# An antibody Fv against a BolA family transcriptional regulator

Our target is a BolA family transcriptional regulator: MNADTIRELIQSGLPGADVRVLGDDGAHFEAVVIAPQFTGRSLVQRHQQVYACLGERMRAEIHALQLRTLSPEEVHKPS

Our starting Fv, numbered sequentially along each chain: VH: EVQLQQSGTVLARPGASVKMSCEASGYTYTVVFIHWVKQRPGQGLEWIGAILLSSGMTSYIQKFKGKAKLTAVTSTTSVYMELSSLTNEDSAVYYCTLELFGVLLLYWGQGTLVTVSA VL: EIVLTQSPVTLSVTPGDSVSLSCRASRDVGSRLHWFQQTSHESPRLLIKYASTRMSGIPSRFSGSGSGTDFTLSINSVETEDFGMYFCQQDYSSSHTFGGGTKLEIK

Backbone model:
Amino acid sequence: MNADTIRELIQSGLPGADVRVLGDDGAHFEAVVIAPQFTGRSLVQRHQQVYACLGERMRAEIHALQLRTLSPEEVHKPS
Amino acid sequence: EVQLQQSGTVLARPGASVKMSCEASGYTYTVVFIHWVKQRPGQGLEWIGAILLSSGMTSYIQKFKGKAKLTAVTSTTSVYMELSSLTNEDSAVYYCTLELFGVLLLYWGQGTLVTVSA
Amino acid sequence: EIVLTQSPVTLSVTPGDSVSLSCRASRDVGSRLHWFQQTSHESPRLLIKYASTRMSGIPSRFSGSGSGTDFTLSINSVETEDFGMYFCQQDYSSSHTFGGGTKLEIK
Repeated sequence: MNADTIRELIQSGLPGADVRVLGDDGAHFEAVVIAPQFTGRSLVQRHQQVYACLGERMRAEIHALQLRTLSPEEVHKPS
Repeated sequence: EVQLQQSGTVLARPGASVKMSCEASGYTYTVVFIHWVKQRPGQGLEWIGAILLSSGMTSYIQKFKGKAKLTAVTSTTSVYMELSSLTNEDSAVYYCTLELFGVLLLYWGQGTLVTVSA
Repeated sequence: EIVLTQSPVTLSVTPGDSVSLSCRASRDVGSRLHWFQQTSHESPRLLIKYASTRMSGIPSRFSGSGSGTDFTLSINSVETEDFGMYFCQQDYSSSHTFGGGTKLEIK
């Protein structure tokens, strides 16, 4: 399990998303996902979409994955 | 405007450690990474690693694992890089660069010169 | 780790010449390949993002093309301010890498 595999799976399952995955210890990861698919969705819905991109075996192994999910409209703080 | 201010020149002896800083300001993005890049005199750019400011989560390229350590203070916009067990090969300019997610490495600091000599 | 190989190492040209700089990746990086310019002892400047998207304020004589493993930066009619170093960079992998660079110098 590595960050590149996680990123590739999320990117494949959310076309048009911008995905970064950090973590280089093979165990603890954080994924930042900006996707147009997240517009209008709750955090729970967004996280479920990301987990759905991951295979069943990988979902069982990825309980140490933190998620930060944003729609494109959310990338800037209000001034 | 986005600005990155790096700490000043360091003179160090072999075997010592150095810690340098990068302070970022002027951005409105909610997700921000600081990347560090090494450049030896007259040579190319080497990516060292990155840190996500909100969580302190890091990734390093293999060459720099154990050599470089990135930290961030959650109450500030400052990031630190510590280089350990210095050798002459560590003599270089070290840049920090700000990744505003989706904007890439647009904003760069002025660089910190590290010179390691006996 | 993804190796980026830039060629040629050096290009010697006269202002007004058109040039192409190559960057080849050791594995498929999609379009996550970006081009930087470093002229003098200043910090690198992002020219082209995502293989082909020119950054705001970058002259139209710069263009990028390619995807996957083969990428090209083109400069149509080189101007005197263009001389310097050019680096490609990939962020497809969480272990980012830069190419070794191409030096564009005056003949």

Every structure and binding effect here is computed, and only experiments could confirm them.

## The VH loops and their VL partners

Under VH S55R with VL S93T, we predict a weaker interface than the starting design's. VH S55 hydrogen-bonds to target E30, and arginine makes a salt bridge there while reaching target Q66. VL T93, however, only rests against target D4, where serine made a hydrogen bond. That loss may outweigh the new charge pair, but we cannot separate the substitutions.

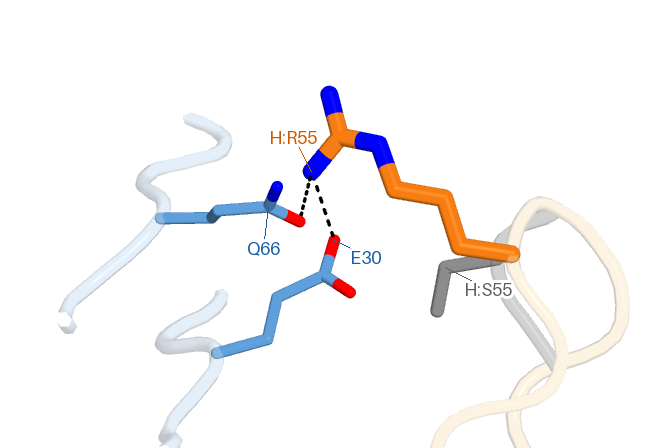
VH S55R near target E30 and Q66, with the old side chain gray, the new one orange and target residues blue. Here and below, any dashes link polar atoms that lie close in one sampled model; the discussion ignores those that don't recur across predictions.

VH F101L with VL D91T is worth a look, because it leaves predicted binding about unchanged. Leucine covers the same strand residues as phenylalanine: target D18, R20, V32 and I34. Threonine gives up the salt bridge to target R20, apparently a dispensable one here.

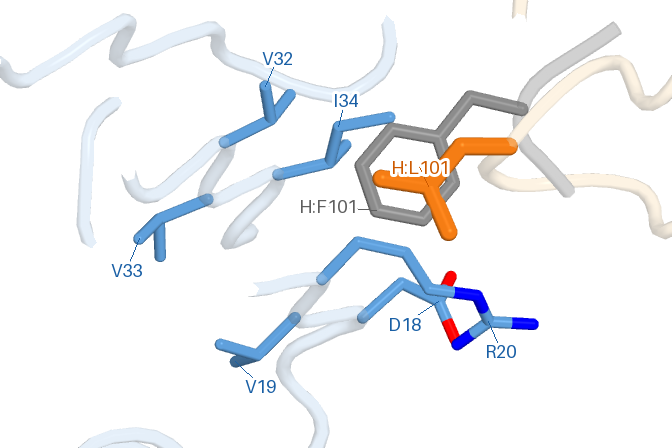
VH F101L beside target D18, R20, V32 and I34.

Next come VH T30N and VH S54R, and their computed consequence for complex formation is little or none. Asparagine, like threonine, hydrogen-bonds to the backbone around target E74 and V75. Arginine brings positive charge near target R68 and K77, with no evident net cost.

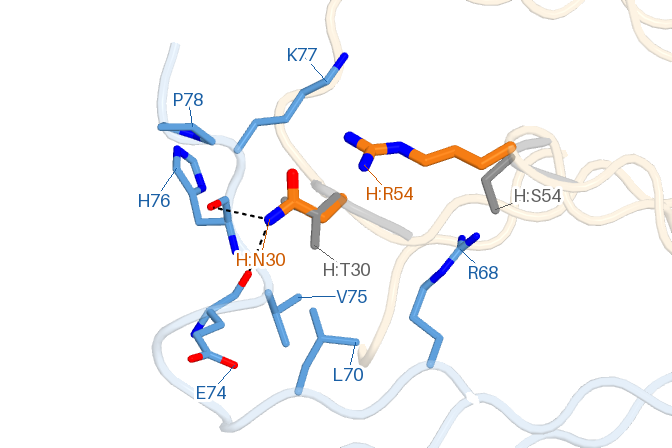
VH T30N and S54R with target R68 and E74 through K77.

Predicted affinity for the VH F33W, VL S94N mutant goes down. Tryptophan touches target R20, L22 and V32, just as phenylalanine does. Asparagine keeps the backbone hydrogen bond to target D4 but loses the one from serine's hydroxyl, making it the likelier culprit.

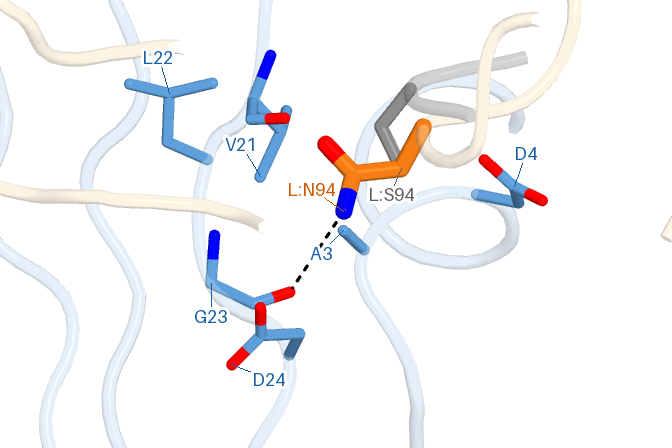
VL S94N near target A3 and D4.

The VH Y29L, VH T30E mutant is modelled to bind about as well as the incumbent, still our starting design. Leucine takes over tyrosine's contact with target H76. Glutamate trades side-chain hydrogen bonds to the target backbone for a salt bridge with target R68, perhaps an even exchange.

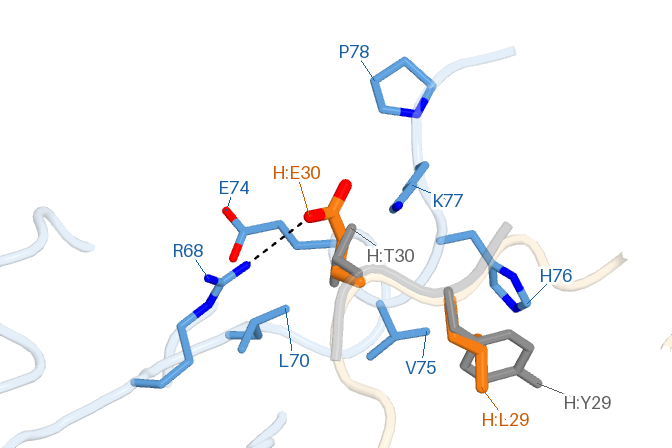
VH Y29L and T30E with target R68, L70, V75 and H76.

Under VH T30V with VH F101M, the predicted interface becomes stronger. Valine replaces threonine's hydroxyl with a methyl group and lies against target L70 and V75 through K77, keeping the backbone pairing with V75. Flexible methionine adds target V19 to phenylalanine's contacts. Either could improve the nonpolar fit, and we carry both forward as the new incumbent.

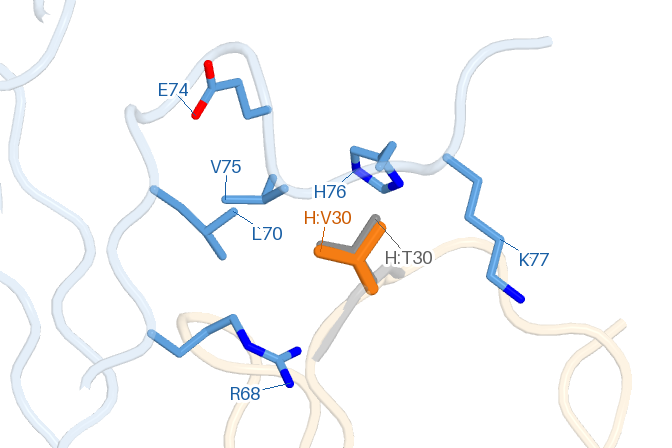
VH T30V among target L70, V75, H76 and K77.

## Around target G23, E30 and R7

VH S59M with VL R32E deserves a look, because it hardly moves predicted binding. Methionine exchanges serine's hydrogen bond to the target G23 backbone for packing along target L22 through D24. VL R32 sits near the like-charged target R20, whereas glutamate pairs with target R7. Attractive as that sounds, the pair brings no net gain.

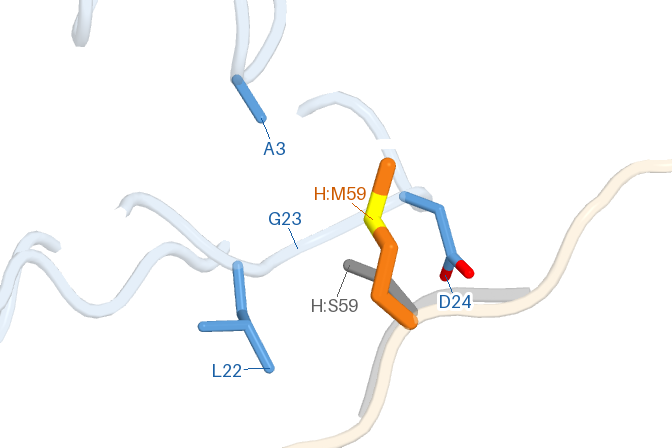
VH S59M beside target L22, G23 and D24.

For VH S59Y with VL R32I, the computed effect on complex formation is again negligible. Tyrosine lies against target A3, G23 and D24, and neighbouring VH T58 picks up a backbone hydrogen bond to G23. Isoleucine makes no lasting contact. Both positions seem tolerant.

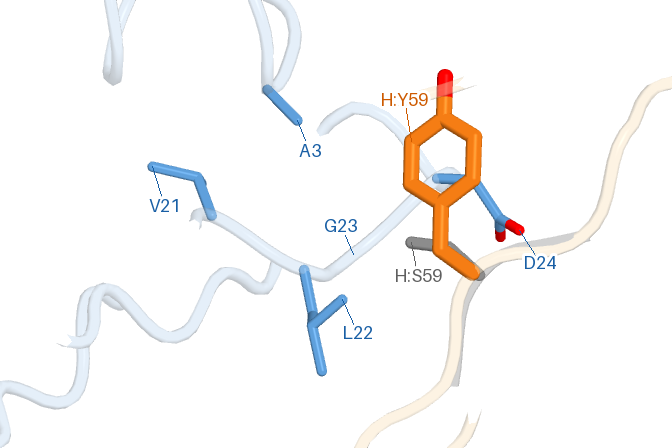
VH S59Y near target A3, G23 and D24.

Predicted affinity for the VH S55D, VH G102D mutant stays about the same. At 55, a hydrogen bond to target E30 gives way to neighbouring negative charges. At 102, glycine's backbone bond to target D18 disappears. We might expect a penalty, and the contacts do not explain its absence.

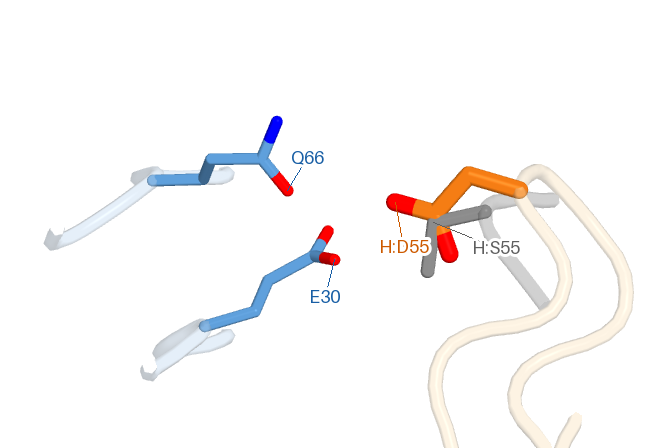
VH S55D near target E30 and Q66.

## CDR-L3 and the target's strands

The VL Y92R, VL H96Y mutant is a better predicted binder than the incumbent. Arginine keeps the backbone bond to target R7, though it drops tyrosine's packing and its hydrogen bond to target E8. At 96, histidine has no lasting contact, while tyrosine hydrogen-bonds to target R20. VL D91 also gains a backbone bond to R7, so the loop may sit better overall. This becomes our incumbent.

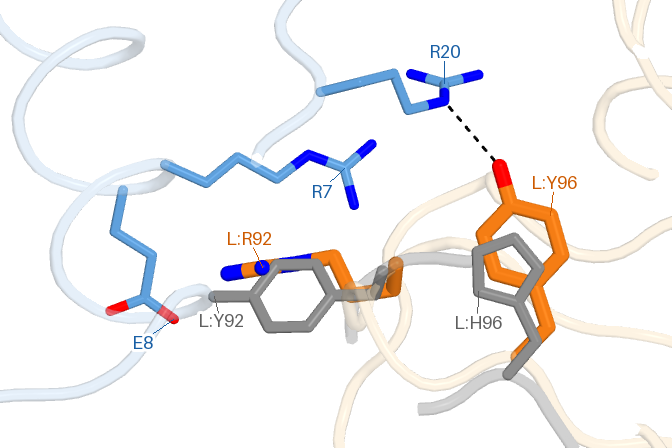
VL Y92R and H96Y with target R7, E8 and R20.

Under VH S55E with VL S94Y, the predicted interface becomes much weaker. Glutamate presses against target E30, acid against acid, where serine made a hydrogen bond. Tyrosine touches target A3 and D24 but loses serine's side-chain bonds to target D4 and the V21 backbone. Since aspartate at VH 55 was tolerated, charge alone is probably not the explanation.

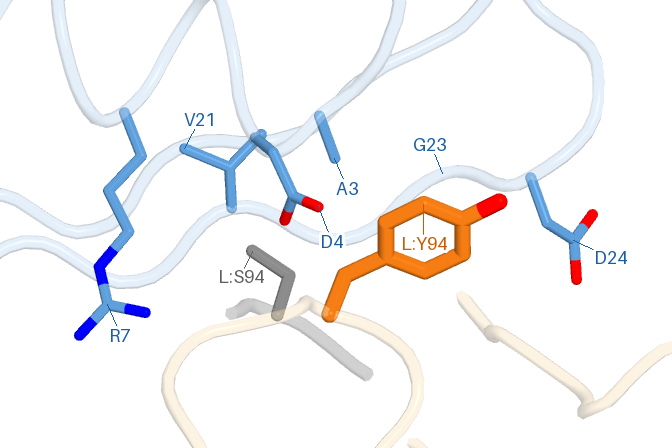
VL S94Y among target A3, D4, V21 and D24.

VH M57K with VL S94W merits a look, because it impairs predicted binding. Lysine gains a hydrogen bond to the target H28 backbone but leaves target F29, which methionine touches. Tryptophan adds packing while sacrificing the same bonds as tyrosine. Each replacement of VL S94 has accompanied a loss, suggesting that its small hydroxyl side chain matters.

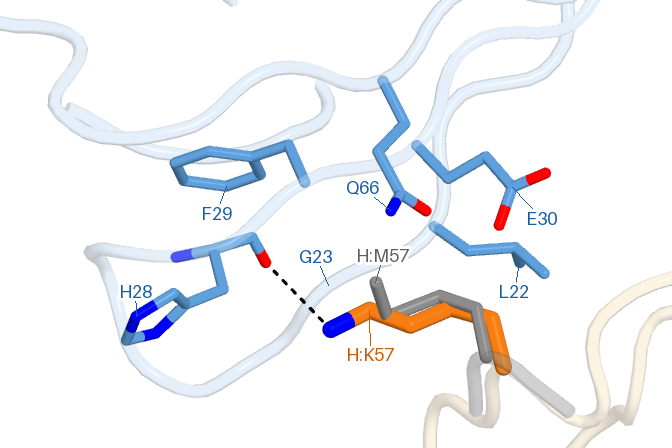
VH M57K near target L22, H28, F29 and E30.

Now take VH E99P with VL D91N, whose computed consequence for complex formation is a large loss. Both original acids form salt bridges with target R20, and neither replacement does. Removing the VL bridge was tolerated earlier, so losing VH E99, or both acids together, may be the problem. Proline could also distort CDR-H3.

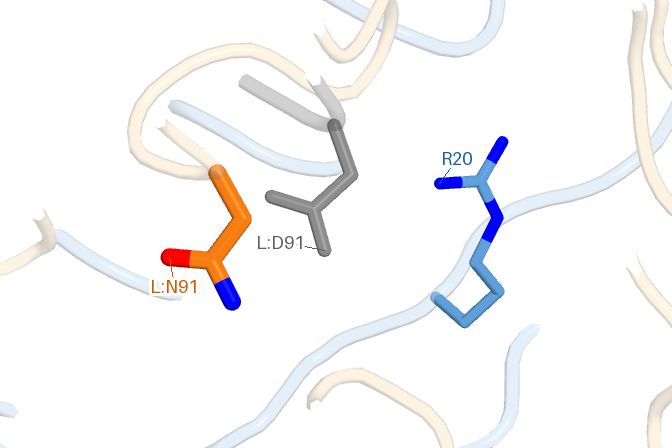
VL D91N beside target R20.

Predicted affinity for the VH V103S, VL Y96E mutant goes up. Neither valine nor serine at VH 103 steadily touches the target, and glutamate gives up tyrosine's hydrogen bond to target R20 without a lasting replacement. Extra negative charge near that arginine might help, but direct contacts do not explain the gain. Both substitutions join the incumbent.

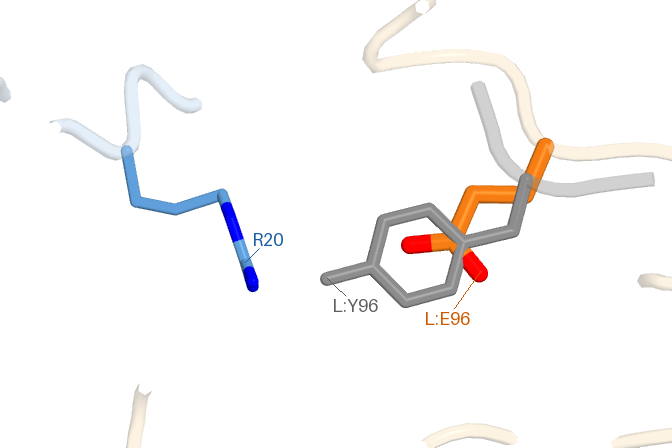
VL Y96E with target R20.

The VH F33D, VL R92G mutant is modelled as a far worse binder than the incumbent. Aspartate forms a salt bridge with target R20 but abandons phenylalanine's packing on R20 and L22. Glycine loses the backbone bond to target R7 and the salt bridge that VL R92 makes with target E8 in this incumbent. One new charge pair apparently cannot repay those losses.

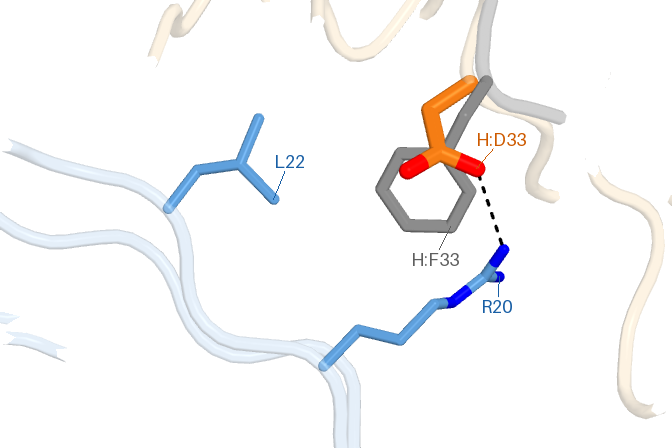
VH F33D beside target R20 and L22.

## CDR-H1 and its neighbouring loops

Under VH Y29H with VH M101L, the predicted interface weakens. Histidine keeps target H76 but loses V75, which tyrosine reaches in the incumbent. Leucine misses methionine's contact with target V19. Either retreat could contribute.

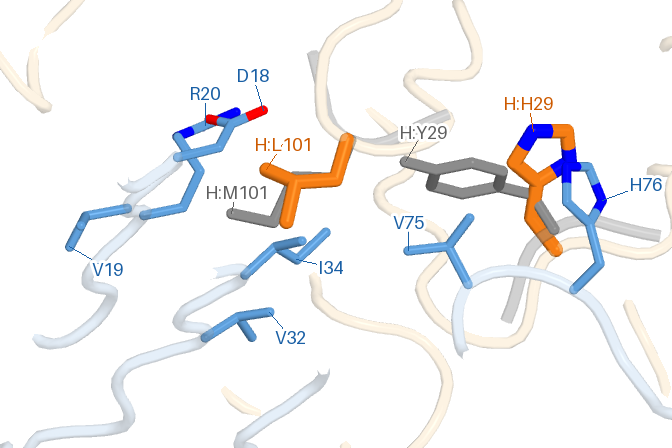
VH Y29H and M101L with target V19, V32, V75 and H76.

VH T28S with VH S54R is worth examining, because it leaves predicted binding much as it is. Serine preserves threonine's hydrogen bonds to target H76 and K77, so the methyl group seems unnecessary. Arginine replaces a hydrogen bond to target R68 with a like-charge approach, again without evident cost.

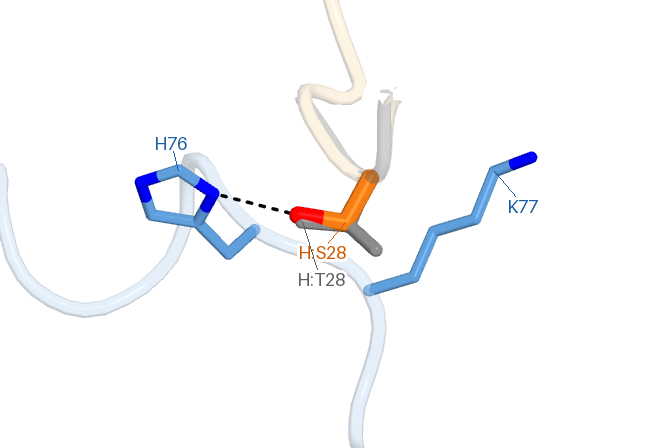
VH T28S beside target H76 and K77.

With VH Y29S and VH M101F, the computed consequence for complex formation is a loss. Serine scarcely reaches target V75 and H76, where tyrosine packs, and phenylalanine gives up target V19. Because both positions change together again, we cannot apportion the blame.

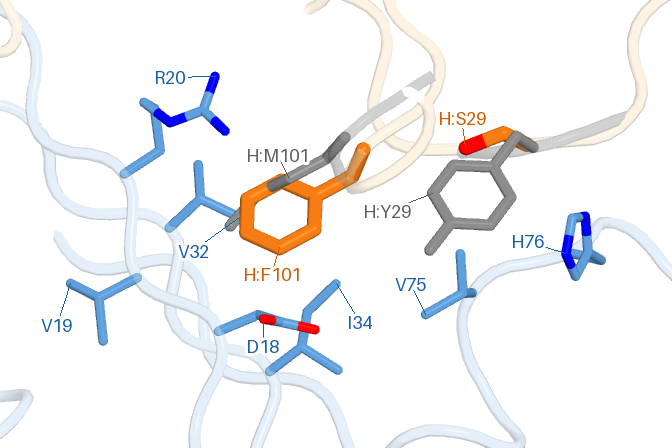
VH Y29S and M101F with target V19, I34, V75 and H76.

## The whole interface

Our best design carries VH T30V, F101M and V103S with VL Y92R and H96E. Its modelled interface is confident, and it is predicted to bind far better than the start.

Its sequence is: VH: EVQLQQSGTVLARPGASVKMSCEASGYTYVVVFIHWVKQRPGQGLEWIGAILLSSGMTSYIQKFKGKAKLTAVTSTTSVYMELSSLTNEDSAVYYCTLELMGSLLLYWGQGTLVTVSA VL: EIVLTQSPVTLSVTPGDSVSLSCRASRDVGSRLHWFQQTSHESPRLLIKYASTRMSGIPSRFSGSGSGTDFTLSINSVETEDFGMYFCQQDRSSSETFGGGTKLEIK

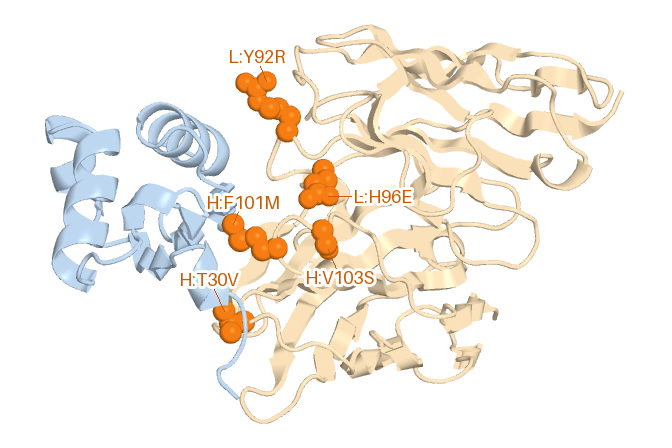
The final complex, with the target pale blue, the binder pale orange and side chains that differ from the start as orange spheres.

So what does this target want? Remembering that every substitution was tested with a partner, the predictions favor nonpolar cover on its strands: an aromatic VH F33 over target R20 and L22, VH M57 against L22 and F29, and flexible VH M101 across D18 to R20, V32 and I34. Along target V75 to K77, they favor backbone pairing, a hydroxyl at VH 28, a bulky VH Y29 and a small nonpolar VH V30.

They also favor acid around target R20, with VH E99 supplying the salt bridge and VL D91 and E96 retained. On the target's first helix, they favor serines at VL 93 and 94 bonding to D4, and VL R92 engaging R7 and E8. VH S55 suits target E30, while VH 54, VH 59 and VL 32 appear forgiving.

The predictions argue against enlarging VL S94, stripping both salt bridges from target R20, or trading established packing and hydrogen bonds for a new charge pair.